Researcher: How does a small helical binder hold a surface where positively charged arginines and a lysine lie beside loops bearing proline, methionine and leucine? The target is a lactonase family protein from Acidobacteriota, and the minibinder has 78 residues.

Target: MMMREYKPTRRAVLQGIAGAAICAAPMTRAFAAIGDGITFELDREGGWIHSVVRGQRRHSEKADLPSAMVYSSDHQILHVTHGYTSYLGLPAGAISSYRVEPSGRLQRLTTQGLSLTAMSPHHIAVSPDGRSLAVAAAGGRVLNMLSVTEENAAGEVIAVHRKLRGSIPQEFFFDRDGALCVDSHRYAMLEGRLARIGG

Starting binder: MTKKEKEKLEKYKEKARLFMKELKEVSKESGETYEEVEEELEEIFKYFYKMYKDKVPLSKEEMKKIFLEIFKEVFSEE

Predicted complex (target, then binder):
Amino acid sequence: MMMREYKPTRRAVLQGIAGAAICAAPMTRAFAAIGDGITFELDREGGWIHSVVRGQRRHSEKADLPSAMVYSSDHQILHVTHGYTSYLGLPAGAISSYRVEPSGRLQRLTTQGLSLTAMSPHHIAVSPDGRSLAVAAAGGRVLNMLSVTEENAAGEVIAVHRKLRGSIPQEFFFDRDGALCVDSHRYAMLEGRLARIGG
Amino acid sequence: MTKKEKEKLEKYKEKARLFMKELKEVSKESGETYEEVEEELEEIFKYFYKMYKDKVPLSKEEMKKIFLEIFKEVFSEE
């Protein structure tokens, strides 16, 4: 049982994920969402998503320029951003969502283009219930909020923000109640836009 | 410049304009000033350039000049 083991508190997991999220090291690989005893690794240069079970690579899925990922454990969905500057002729990146089998095998459900300006996505978060997705992109320096499909895969972009309370969102997470936490502030969708609800 | 090259140039301008209109809307909703967005354009252009390099008969410097001109045009519109 690999990386699927007992997880400490949400804070400890977020500290590990936060470190990985801002460790945009010169390495070609991004480390790894953790889901149900399976660890996922990205090979940006080779264009792969690797599923590692008990320390062994069990499945490799071809994916162009994979840049960030997050796992939705309630639904066994892995979301992976593609760090494109151009997708389908538009200045945007994209996101793919995969169903994860217990073996580590990945089945792609959707590939969704991000908003115009959202080039080179580099950070992604999913809510505990799997129904909210947030992506940050470097190119236009924007955050996208995305809908999700009935299969809990990435859907259309439903909101775009450059700044939240004077800051360009770089890193964020959803707390236990499903609020988007950016810096020290909590946000929820209200009338199609992120609105501060606390912090 | 050939007719095909002019068409590629006009397509570049069209895409840059589309980009700037979206950037204007999002920056307006974020409460950003013209100057705050302008300060970020050099960094933004690095990404936009990668999308269109080798697709237009222009140098990187010429492409950036047009990108910045379009920023000024779009952000000065009503």

Modeller: It has to suit charged and greasy patches at once, here with two helices laid across the site. All structures and outcomes we discuss are computed, with nothing measured at the bench.

Researcher: Binder Glu40, on the second helix, lies against target Arg141 and forms a salt bridge with Arg162. What does E40R do?

Modeller: It gives a large predicted loss, and the mutant has no reliable placement on the target. A positive side chain is probably repelled by those arginines. The starting design remains the parent sequence, the one each swap builds on.

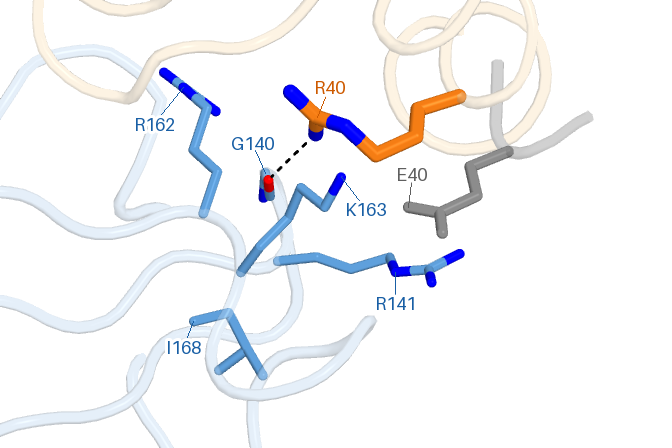
E40R near target Gly140, Arg141, Arg162, Lys163 and Ile168, with the old side chain gray, the new one orange and target residues blue. Here and below, any dashes link polar atoms that lie close in one sampled model; only those that persist from model to model count as bonds in the text.

Researcher: And E40D, shortening the glutamate that meets those arginines?

Modeller: That ranks better and becomes the parent sequence. Asp40 keeps the salt bridge to target Arg162 and adds one to Arg141. The shorter side chain seems to position its oxygens better between them.

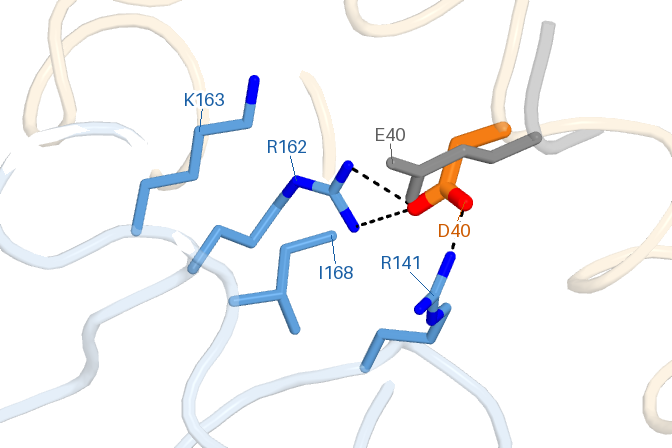
E40D with target Arg141, Arg162, Lys163 and Ile168.

Researcher: On the first helix, binder Ser30 hydrogen-bonds to the backbone of target Arg162 and Lys163, and rests against Lys163. What about S30T?

Modeller: The mutant is expected to be a much weaker binder, so serine stays. Thr30 touches the same residues but loses the hydrogen bonds. Its extra methyl may keep the hydroxyl from lining up with the target backbone.

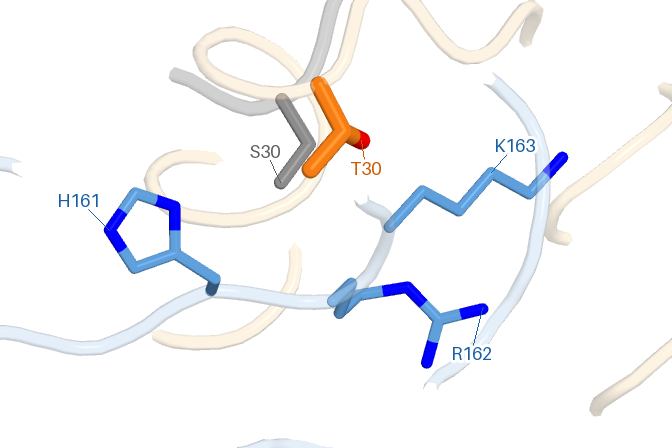
S30T with target His161, Arg162 and Lys163.

Researcher: E36W replaces a glutamate on the binder's second helix that pairs with target Lys163. How does it fare?

Modeller: Far worse in the ranking, and it is dropped. No trustworthy complex emerges, so I can only infer the cause: the lost charge pairing, the bulk of the indole, or both.

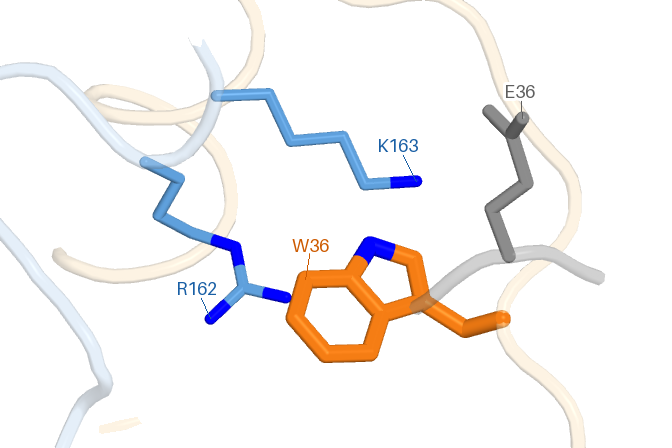
E36W overlaid on the parent sequence's pose, beside target Arg162 and Lys163.

Researcher: What happens with D40V, at the binder aspartate that bridges target Arg141 and Arg162?

Modeller: A large predicted loss, so Asp40 stays. The mutant's position is too uncertain to read contacts from. Valine cannot accept side-chain hydrogen bonds, which likely leaves the arginines without a polar partner here.

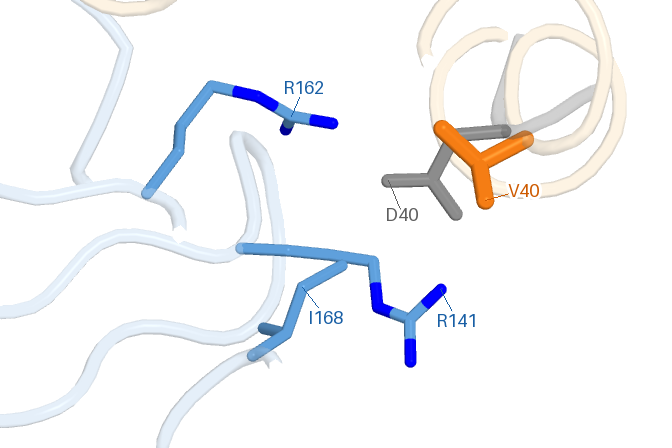
D40V overlaid on the parent sequence's pose, beside target Arg141, Arg162 and Ile168.

Researcher: Binder Phe19, on the first helix, sits against target Pro91, Thr117 and Met119. What does F19Y do?

Modeller: It ranks worse and is set aside. Tyr19 keeps those contacts and hydrogen-bonds to the backbone of target Gly139, but binder Val26 loses touch with target His161. The new bond may not repay the cost of fitting a hydroxyl into largely nonpolar surroundings.

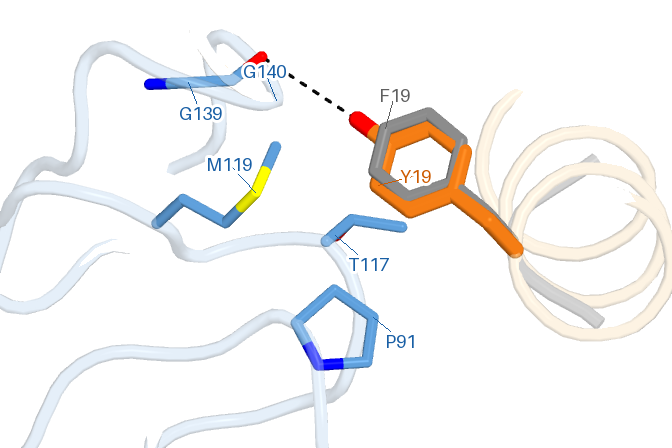
F19Y with target Pro91, Thr117, Met119, Gly139 and Gly140.

Researcher: A turn along, binder Glu22 leans on target Leu116 and Thr117. Suppose E22K reverses its charge?

Modeller: Weaker binding is expected, and glutamate stays. Lys22 touches the same residues, so the contacts don't explain it. Added positive charge may be unwelcome near so many target arginines.

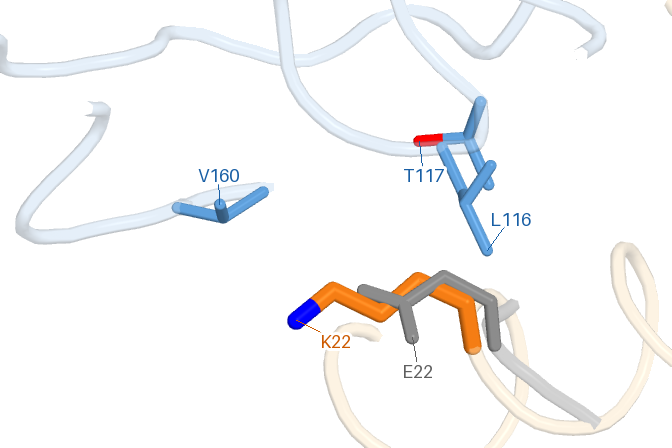
E22K with target Leu116, Thr117 and Val160.

Researcher: And F19N, putting a small amide where the binder's ring meets target Pro91, Thr117 and Met119?

Modeller: That is a predicted loss, leaving the parent sequence as it is. Asn19 only grazes those residues. An amide probably gives up favorable contact with water here and gets little back.

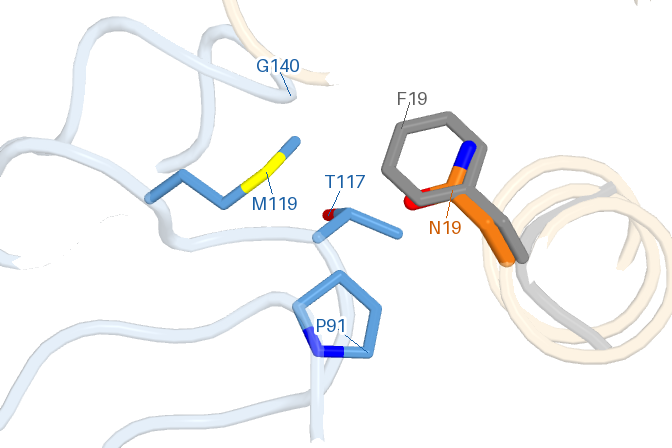
F19N with target Pro91, Thr117, Met119 and Gly140.

Researcher: What about F19L, an aliphatic side chain in place of that ring on the same patch?

Modeller: A predicted gain, carried forward alongside E40D. Leu19 touches target Pro91 and Thr117, while binder Phe48 now reaches target Met119 and binder Tyr47 reaches target Thr85. Trimming bulk without adding polarity may let the second helix settle closer.

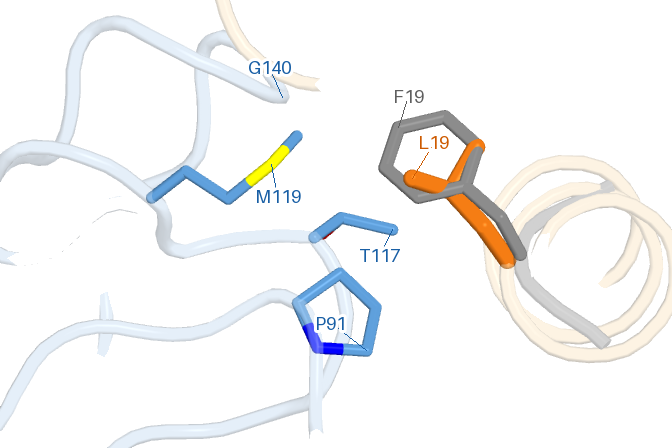
F19L with target Pro91, Thr117, Met119 and Gly140.

Researcher: On that second helix, binder Ile44 now only brushes target Met119, Gly139, Gly140 and Arg162. How does I44Q rank?

Modeller: Far worse, so isoleucine stays. Gln44 still skims Met119 and the glycines, but binder Phe48 loses target Met119 and binder Met51 loses target Thr85. Isoleucine may support the packing of its neighbors despite touching so little of the target itself.

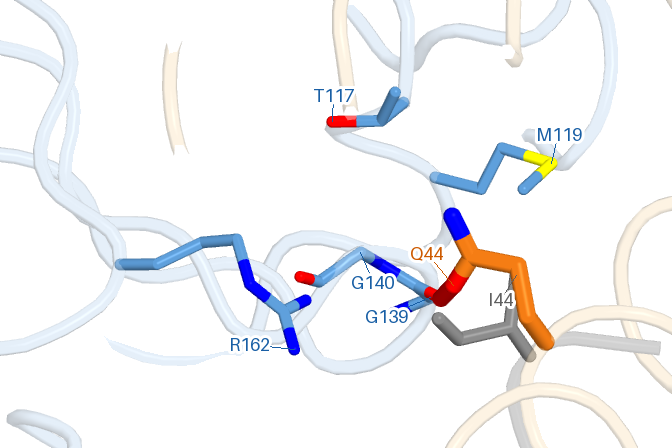
I44Q with target Thr117, Met119, Gly139, Gly140 and Arg162.

Researcher: Next door, binder Glu43 hardly reaches target Arg141. What comes of E43D?

Modeller: The ranking is essentially unchanged, and the swap is not kept. Asp43 does lie against Arg141 and forms a salt bridge with it. Perhaps that adds little because binder Asp40 already engages this arginine.

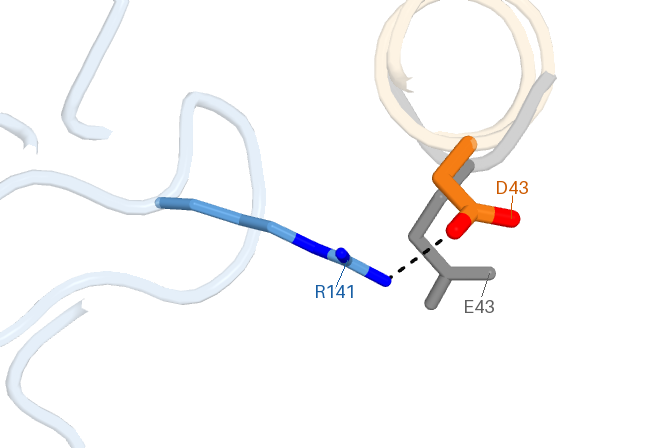
E43D with target Arg141.

Researcher: Binder Met51, late in the second helix, contacts target Thr85, Ser86 and Pro91. What if M51G removes its side chain?

Modeller: This mutant is expected to be a stronger binder and becomes the parent sequence. The Gly51 backbone hydrogen-bonds to target Thr85. Binder Tyr52 now meets target Pro91 and hydrogen-bonds to the Gly89 backbone, while binder Lys55 hydrogen-bonds to target Ser86. Glycine usually costs a helix some stability, but here the freed space probably lets this end approach the target loop.

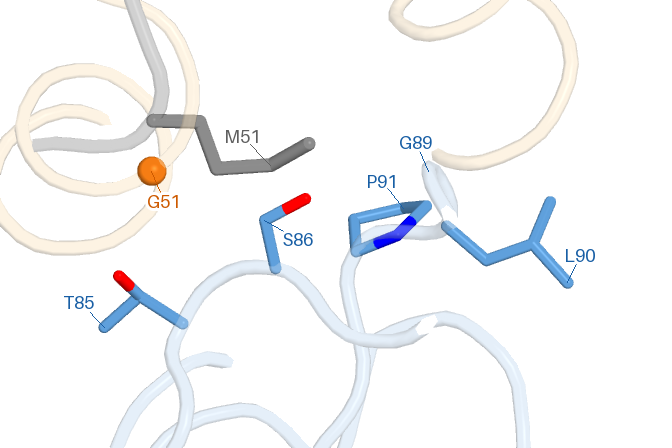
M51G with target Thr85, Ser86, Gly89, Leu90 and Pro91.

Researcher: In this parent sequence, binder Leu19 rests on target Pro91 and Met119. What if L19G removes that side chain?

Modeller: It ranks about level, and leucine stays. Gly19 has only a faint contact with target Thr117, and binder Glu22 loses its packing there. The contacts don't explain the tolerance. With binder Phe48 and Tyr52 also covering the patch, a gap at 19 may be easier to bear than a polar group or a ring.

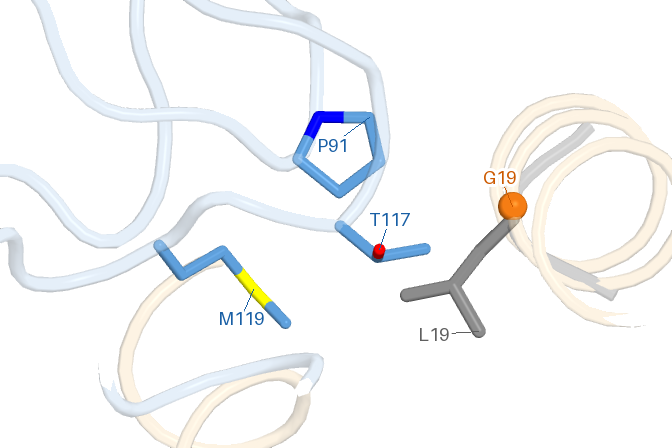
L19G with target Pro91, Thr117 and Met119.

Researcher: Binder Asp40 still has its salt bridges to target Arg141 and Arg162. How does D40Q compare?

Modeller: Little change is predicted, so aspartate is retained. Gln40 lies against Arg141 and hydrogen-bonds to Arg162, and binder Ser30 gains packing against that same Arg162. This suggests that a well-placed hydrogen-bond acceptor matters more than the charge, at least in this parent sequence. Neither valine nor arginine offers one.

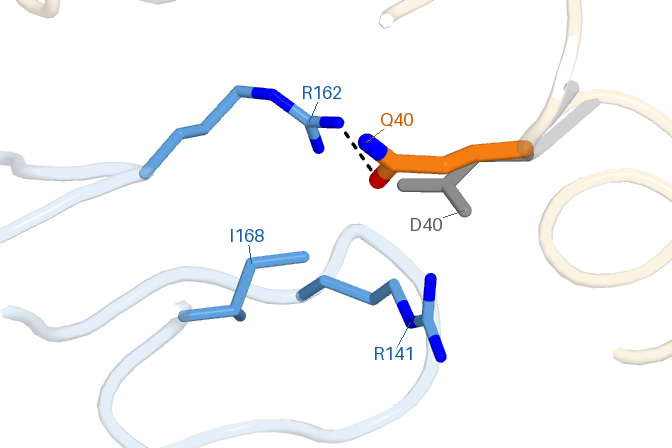
D40Q with target Arg141, Arg162 and Ile168.

Researcher: Binder Tyr52 touches target Ser86 and Pro91 and hydrogen-bonds to the Gly89 backbone. What does Y52V do?

Modeller: It ranks much the same and is not adopted. Val52 makes no lasting target contact, and binder Lys55 loses its bond to target Ser86, while binder Leu19 picks up target Thr117. That may compensate, or the predicted gain from M51G may depend little on the Tyr52 and Lys55 contacts.

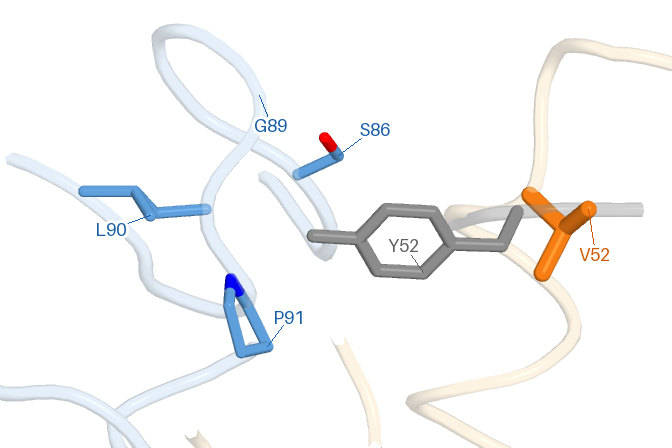
Y52V with target Ser86, Gly89, Leu90 and Pro91.

Researcher: Which design comes out best overall?

Modeller: F19L/E40D/M51G, which ranks far better than the starting binder and has a confidently predicted interface.

Its sequence: MTKKEKEKLEKYKEKARLLMKELKEVSKESGETYEEVEEDLEEIFKYFYKGYKDKVPLSKEEMKKIFLEIFKEVFSEE

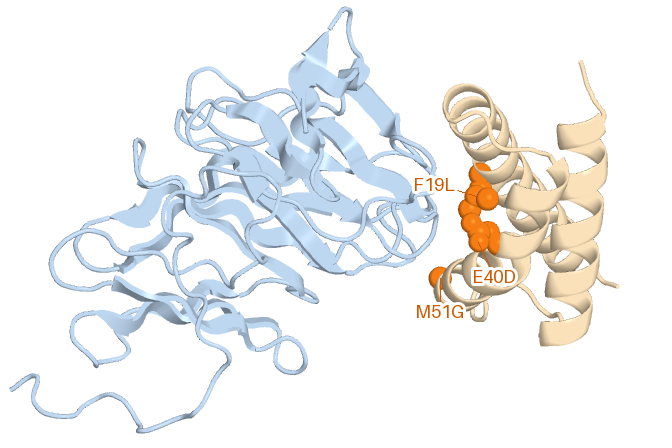
The whole complex, with the target pale blue, the binder pale orange and the F19L/E40D/M51G positions as orange spheres.

Researcher: So what does this target want from a binder?

Modeller: Facing the target's basic patch, the predictions favor acidic or polar partners. Binder position 40 needs a hydrogen-bond acceptor beside target Arg141 and Arg162: aspartate ranks above glutamate, and glutamine does about as well as aspartate. They also favor binder Glu36 opposite target Lys163, and the small, unbranched Ser30 against the target backbone.

Around target Pro91 and Met119, they favor nonpolar packing without excess bulk. That means leucine at binder 19, though glycine is tolerated, and isoleucine at 44. Glycine at 51 lets the binder backbone meet target Thr85, while the ring at 52 appears dispensable. Binder Val26, Tyr47 and Phe48 also pack at the modelled interface, and Glu29 and Glu32 form salt bridges, but no swap tests them.

The predictions argue against positive charge at binder 22 or 40, valine at 40, tryptophan at 36, threonine at 30, and polar groups at 19 or 44. An added hydrogen bond or salt bridge does not by itself bring a predicted gain, so judge each swap by what happens across the whole interface.